# Designing a minibinder against a DUF1488 family protein

How can a small protein cover a surface where nonpolar side chains lie among arginines, asparagines and exposed backbone? Burying the nonpolar groups is generally favorable, but polar groups stripped of water need new partners. This is the problem posed by a site on the target, a DUF1488 family protein from Rhizobiaceae.

Target sequence: MAGTPCPEFDWRIDLDALVFEHRASGSRCFVHRLAFRSLTGEPSPSRETCIDWFNAHHDAFTAAAAAKAARGVSAGNAFNLNSRDIRRGSRP

Starting minibinder, 87 residues: MSLEEKVKKKLLKYKDELAEVGIDVEKDKMTVEEEEEDVLVVRLEKEGEKYPNYIFIDKLEPKAAIQIPPVGAKEAIAKEIEINLAN

In silico complex, binder last:
Amino acid sequence: MAGTPCPEFDWRIDLDALVFEHRASGSRCFVHRLAFRSLTGEPSPSRETCIDWFNAHHDAFTAAAAAKAARGVSAGNAFNLNSRDIRRGSRP
Amino acid sequence: MSLEEKVKKKLLKYKDELAEVGIDVEKDKMTVEEEEEDVLVVRLEKEGEKYPNYIFIDKLEPKAAIQIPPVGAKEAIAKEIEINLAN
Repeated sequence: MAGTPCPEFDWRIDLDALVFEHRASGSRCFVHRLAFRSLTGEPSPSRETCIDWFNAHHDAFTAAAAAKAARGVSAGNAFNLNSRDIRRGSRP
Repeated sequence: MSLEEKVKKKLLKYKDELAEVGIDVEKDKMTVEEEEEDVLVVRLEKEGEKYPNYIFIDKLEPKAAIQIPPVGAKEAIAKEIEINLAN
């Protein structure tokens, strides 16, 4: 894969959330389906829709993880990203 | 009354259910991390703990999803509860 690497991810049915690894911080990040509802504008996005959106915008997710980790979330722990975090990661 | 105080007052009705997953509505520090037309994201922090817990309140349906993200070797905990924040 040339260019920007997409982080490894999985969909956790038990959490109703996408989970990806932010390698720079060593943390796992969780994004609930309701965050995707806000990001996509769809009232009930499917897992596939959420995953597709993640893949299309994965740079915003890694930027959001880096920014939230910098605000003092312990390295190596898991933390949540909400839609506001992701929108901030989309800004140049 | 702050938004956090209003949310806490309503969540107190569900104190026992929240306690089952490790959330102490009375003592945990509560922050409304995001308020949108259709969702309320509540962060709860225990004294002495570095990792917060989350409640995702769906305003379109009378339910909330509670997430206790994994810390160390512990698995994540998720639970849905019926919750009414209309009042």

Nothing here has been assayed; all structures and effects on binding are a model's predictions. Each variant is made from the best design so far and compared with it. Mutations are always in the binder, and target residues are identified as such.

## The central strand and nearby loops

What is E33N/F56H/D58W/V71L likely to do to binding? Likely diminish it. In the starting design, E33 and D58 form salt bridges with target K68 and R37, F56 rests on target H32 and N80, and V71 has no steady partner. The variant cannot be placed reliably on the target. Losing both acids is a plausible cause, though no mutation is tested alone. The starting design stays.

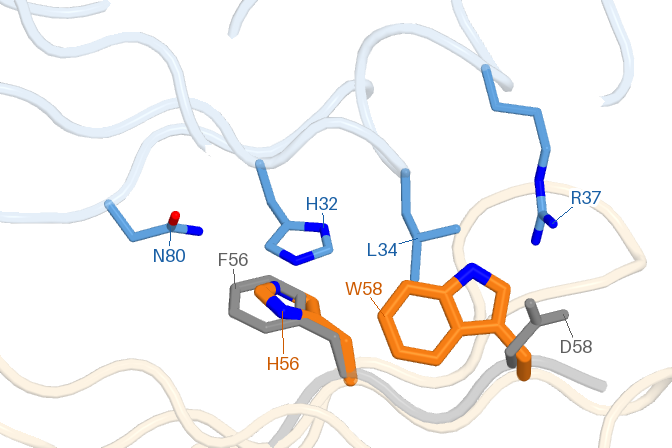
F56H and D58W are laid onto the earlier design's pose, with old side chains in gray, new ones in orange, and target H32, L34, R37 and N80 in blue. In every panel, a dashed line is a polar contact in that particular model; the text follows the consensus of the predictions, so the two can differ.

Does K50R/Y54I/G72S/E75R outperform the starting design at binding? No, it is predicted to underperform and is dropped. Beforehand, Y54 lies against target N80, E75 pairs with target R12, K50 grazes target S74, and G72 makes no lasting contact. Afterward, the binding arrangement is uncertain. Removing the tyrosine ring or reversing the charge beside an arginine could each contribute.

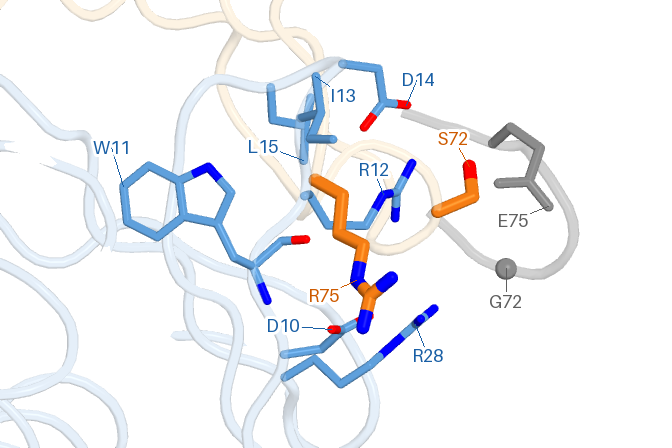
E75R and G72S are laid onto the earlier design's pose, near target D10 through L15 and R28.

What consequence would you predict for target engagement with P52F? Probably stronger engagement. The loop proline has no steady partner, whereas phenylalanine lies against target S74 and A75. Elsewhere, E34 gains a hydrogen bond to the backbone of target R84, and Q67 meets target L15. D38 and P70 lose some packing, and E75 loses its salt bridge to target R12. A broad ring covering small loop residues seems to outweigh those losses. P52F is carried forward.

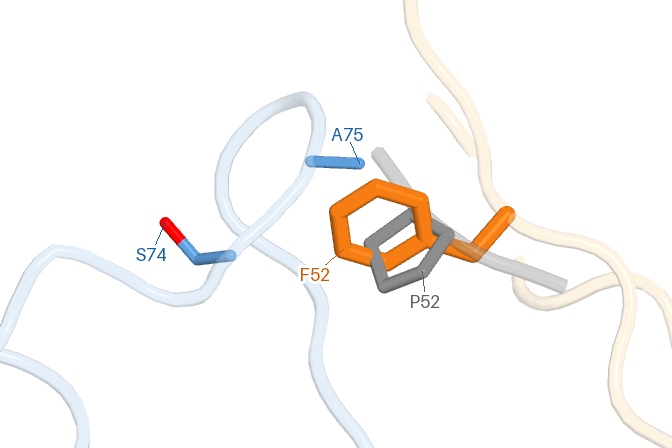
P52F is shown with target S74 and A75.

What does F52V/K59E/L60E/P70W do to binding? It greatly weakens predicted binding and is discarded. F52 covers target S74 and A75, L60 leans on target R37, and P70 touches target F30, while K59 has no regular partner. With these packing residues changed in size or charge, the model finds no dependable fit, and the mutations' effects cannot be separated.

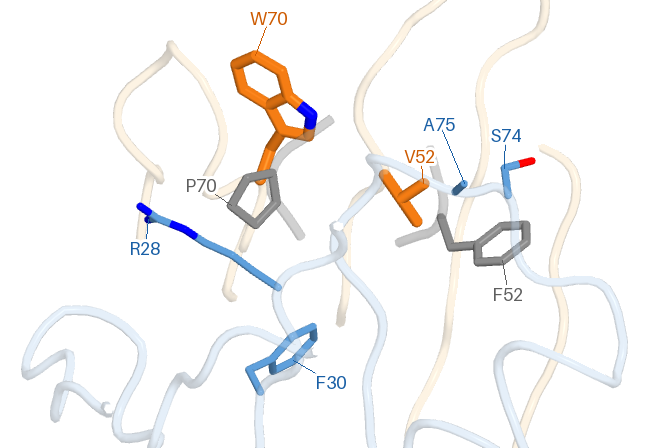
P70W and F52V are shown with target R28, F30, S74 and A75.

Does F52P/L60S/Q67I/P70A damage binding to the target? It does; predicted binding suffers, and the variant is set aside. The binder shifts position. Residue 52 loses target S74 and A75, residue 67 loses target L15, residue 70 loses target F30, and S60 only brushes target R37. E33 and E34 each give up a hydrogen bond too. Thinner packing across the interface probably accounts for the decline.

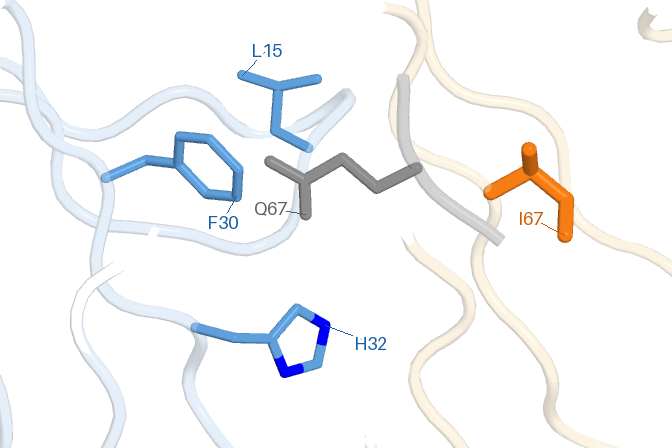
Q67I is shown with target L15, F30 and H32.

## Target R37 and the rim of the site

How does binding shift, if at all, with D58G? It shifts sharply downward in the prediction, so D58 stays. From the binder's third strand, this aspartate forms a salt bridge with target R37 and touches target L34. With glycine there, no convincing complex emerges. This lone mutation shows that the position matters, although glycine may both remove the charge pair and loosen the strand.

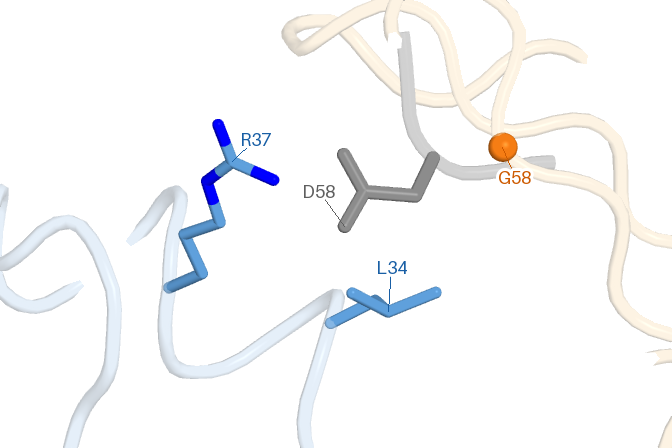
D58G is shown with target L34 and R37.

What is R43A/L60E/Q67S/V71A likely to do to binding? Likely diminish it, so none of these is kept. The alanines give up light contacts with target V73, A75 and G76, S67 scarcely reaches target L15, and E34 loses its bond to the backbone of target R84. E60 loses leucine's packing against target R37 without forming a salt bridge: an opposite charge nearby does not guarantee a pair.

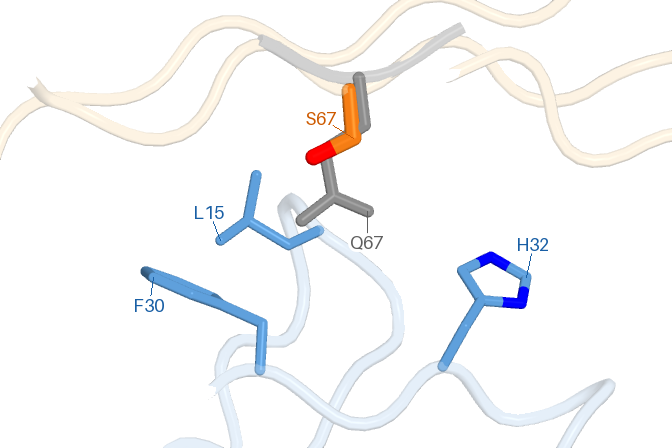
Q67S is shown with target L15, F30 and H32.

Does E34Y/F52I outperform the best design so far? No, its predicted binding is far weaker, and it is dropped. E34 touches target N82 and hydrogen-bonds to target S83 and the backbone of target R84, while F52 covers target S74 and A75. The variant has no trustworthy placement. Tyrosine may crowd the polar site, and isoleucine may lack the ring's reach, but either could dominate.

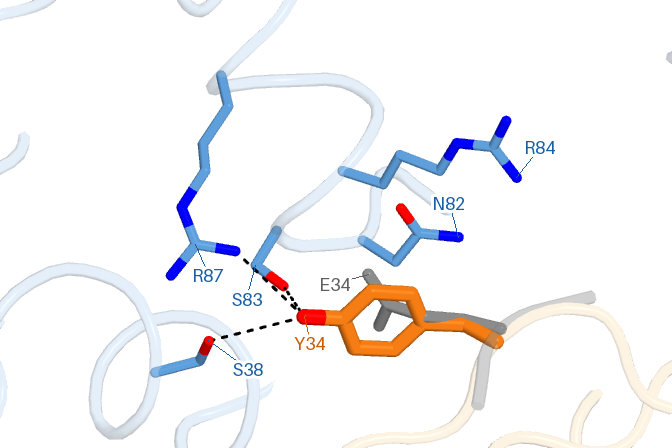
E34Y is shown with target S38, N82, S83, R84 and R87.

What would you predict for target engagement with K50F/K59E/V71Y/E75D? Probably much weaker engagement, and the variant is not kept. K50 and V71 only skim target A75 and G76, and neither K59 nor E75 has a steady partner, yet the model can no longer settle on a complex. These sparse contacts do not explain so large a loss.

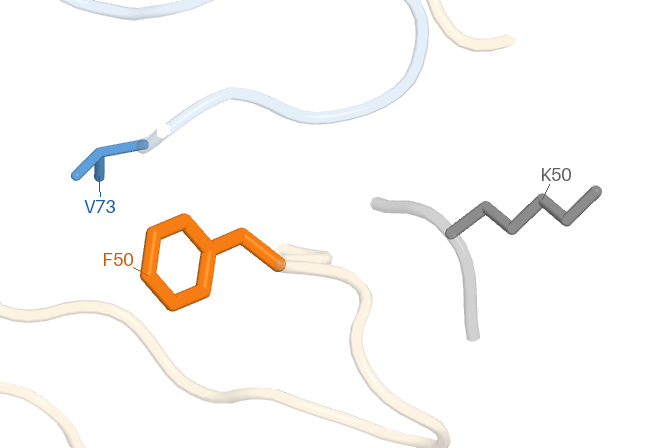
K50F is laid onto the earlier design's pose, near target V73.

## The first strand and the target's sheet

What does E34S/V41T/Q67L/K74R do to binding? It strengthens predicted binding, and all four mutations are carried forward. S34 trades glutamate's hydrogen bonds for packing against target R84. T41 touches target N82 as valine does, and position 74 remains unengaged. L67 keeps the contact with target L15 and adds target F30, a nonpolar pair that should suit leucine.

Elsewhere, E36 gains a salt bridge with target R87 and D38 a hydrogen bond to target S38, although E33 moves near the like charge of target D85. The benefit could come from leucine's packing, the rearranged polar contacts, or both.

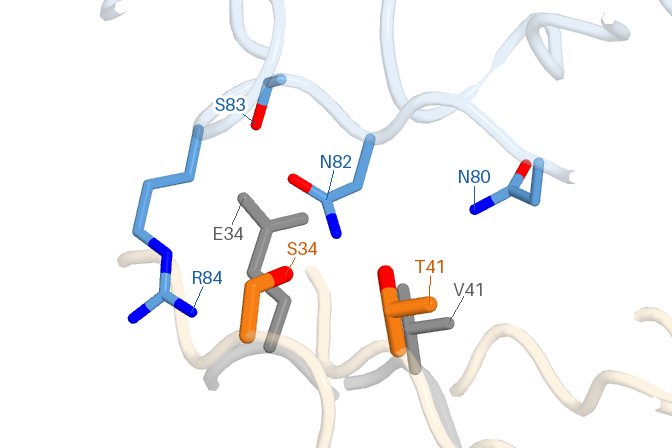
E34S and V41T are shown with target N80, N82, S83 and R84.

Does E33W/P69Y damage binding? It does; predicted binding suffers badly, and the pair is discarded. E33 forms a salt bridge with target K68 and hydrogen bonds with target N82 and R84, while P69 sits against target F30. The variant's position on the target is unresolved. Tryptophan cannot replace the charge pair, and tyrosine may reshape the proline's loop, but neither effect is isolated.

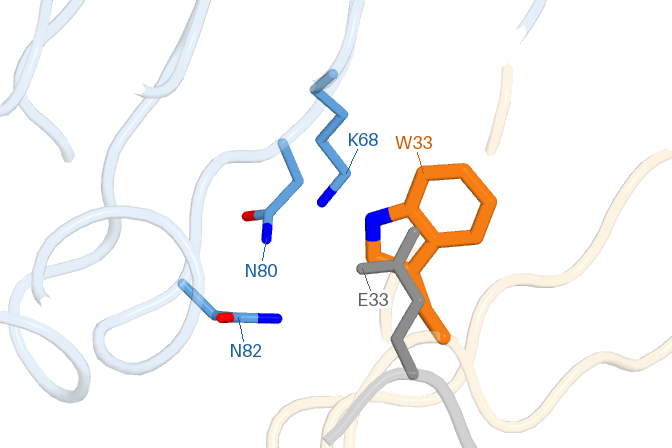
E33W is shown with target K68, N80 and N82.

Which way does binding shift, if at all, with Y54Q? Predicted binding shifts steeply downward, so Y54 stays. The tyrosine both lies against target N80 and hydrogen-bonds to its backbone. Glutamine can also form hydrogen bonds, yet it yields no reliable complex. The rigid ring probably supplies a packing surface while holding its hydroxyl in place.

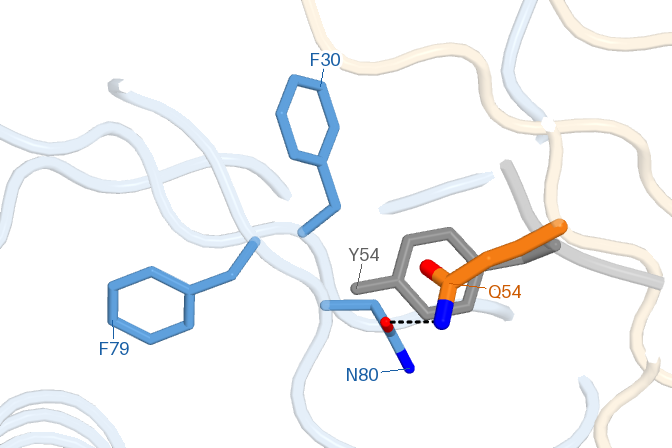
Y54Q is shown with target F30, F79 and N80.

What is P69E likely to do to binding? Likely diminish it greatly, so P69 is retained. Proline rests on target F30, whereas glutamate touches target A78 instead. E36 gains hydrogen bonds to target S83 and R84, but D38 loses its bond to target S38, and T41 leaves target N82. A compact, nonpolar proline probably suits the aromatic ring better than a charge does, and may also stiffen the loop.

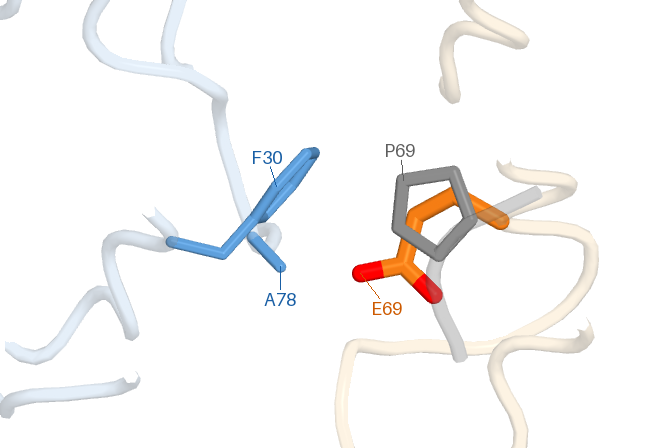
P69E is shown with target F30 and A78.

## Target H32 and the loop from V73 to G76

Does A65H/I68S outperform the best design so far at binding? Yes, it is predicted to, and both mutations are carried forward. A65 touches only target H32, while the larger histidine also reaches target L34. Position 68 has no steady contact before or after. S34 and E36 gain hydrogen bonds to target N82 and S83, respectively, as D38 and T41 lose some packing. Better filling by histidine is a reasonable explanation, though I68S may act indirectly.

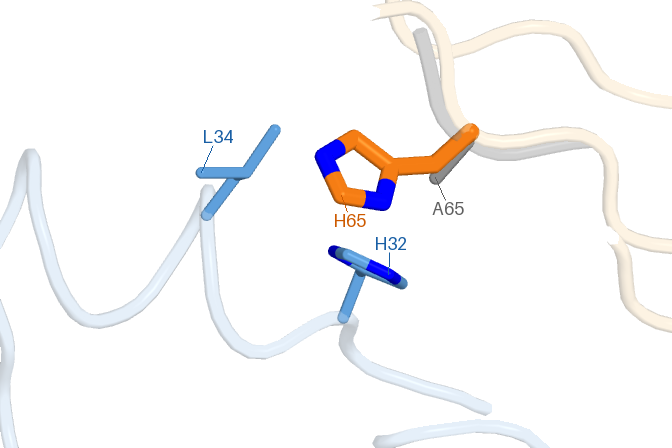
A65H is shown with target H32 and L34.

What consequence do you expect from F52P/H65R/L67I/I83L? Probably far weaker engagement, and the variant is set aside. F52 spans target V73 through A75, H65 meets target H32 and L34, and L67 covers target L15 and F30, while I83 has no steady partner. No dependable arrangement survives the mutations. Disturbing several packing sites together may be responsible; even isoleucine differs from leucine by branching closer to the backbone.

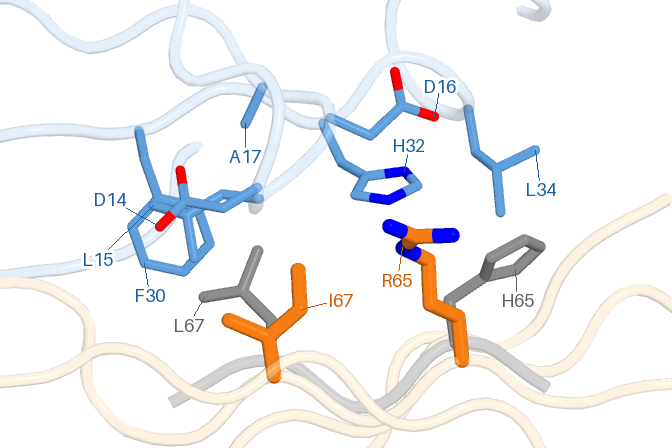
H65R and L67I are shown with target D14 through A17, F30, H32 and L34.

What does E36W/R43N/Y51L/F56Q do to binding? It severely weakens modelled binding and is dropped. E36 engages target S83 and R84 and pairs with target R87. R43 rests on target V73, Y51 grazes target A75, and F56 covers target H32 and N80. The variant cannot be positioned with confidence. Losing the acid at 36 and the ring at 56 are plausible causes, though neither is tested alone.

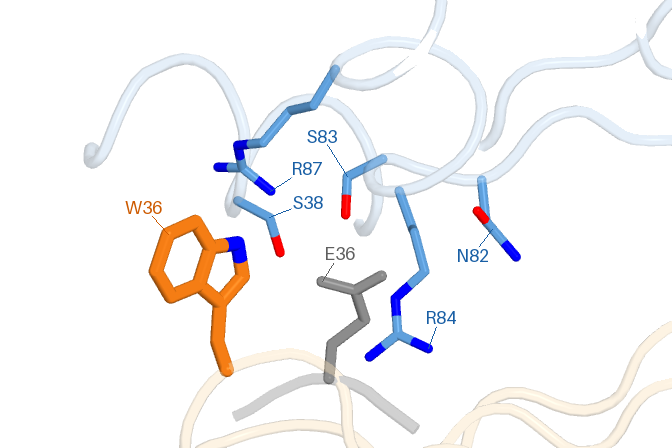
E36W is shown with target S38, N82, S83, R84 and R87.

Does K50N damage binding? It doesn't; predicted binding improves, and the mutation is kept. Lysine only brushes target A75 and G76, whereas the backbone of N50 hydrogen-bonds to the backbone of target G76. P70 also gains a backbone hydrogen bond to target R28. Since these bonds use the binder's main chain, asparagine may help by favoring a different loop shape.

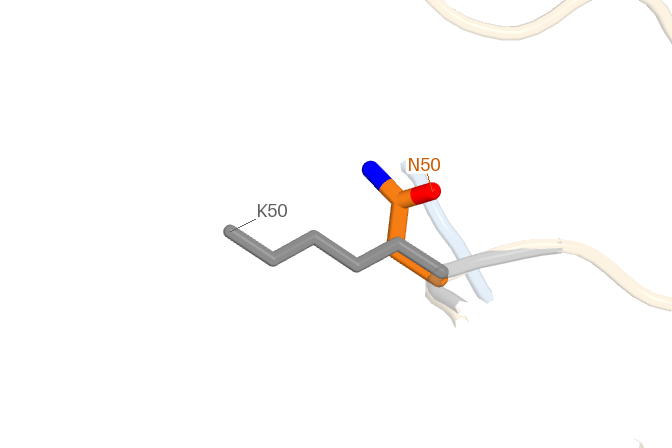
K50N is shown with no target residue close enough to be drawn.

## The whole interface

The best design overall carries E34S/V41T/K50N/P52F/A65H/Q67L/I68S/K74R. It is predicted to bind far better than the starting design, and its interface is modelled with confidence.

Final sequence: MSLEEKVKKKLLKYKDELAEVGIDVEKDKMTVESEEEDVLTVRLEKEGENYFNYIFIDKLEPKAHILSPPVGAREAIAKEIEINLAN

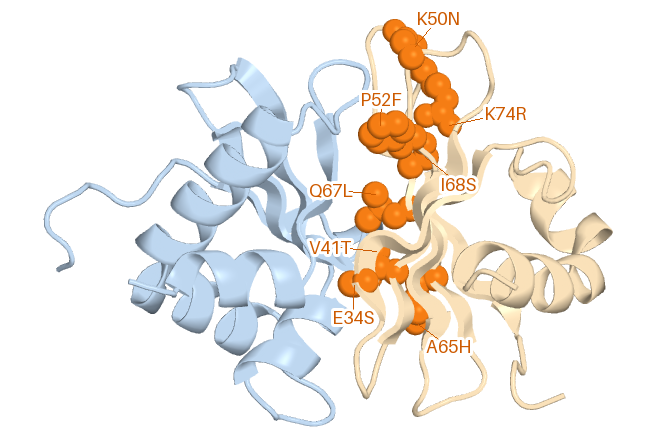
The final complex shows the target in pale blue and the binder in pale orange, with side chains that differ from the start as orange spheres.

At the center of the interface, the predictions favor aromatic binder residues: F52 over target V73 through A75, Y54 against target N80 with a hydrogen bond to its backbone, and F56 over target H32 and N80. Beside them, they favor closely fitting side chains, with P69 and P70 on target F30, L67 on target L15, and H65 against target H32 and L34.

Around this packing, the favored design meets positive charges with acids: D38 and D58 for target R37, E33 for target K68, and E36 for target R87. L60 adds nonpolar contact with target R37, a small polar S34 fits beside target N82 and R84, and N50 sits backbone to backbone with target G76. The evidence is clearest for N50, F52, Y54, D58 and P69, each tested by a single mutation. The other preferences rest on contacts and combined mutations.

The predictions argue against removing the rings at binder positions 52 and 54, replacing the acid at 58 with glycine, or putting an acid at 69 beside target F30. More tentatively, they disfavor bulky aromatics at the polar positions 33, 34 and 36, and isoleucine or serine at 67, where shape appears to matter as well as nonpolar character.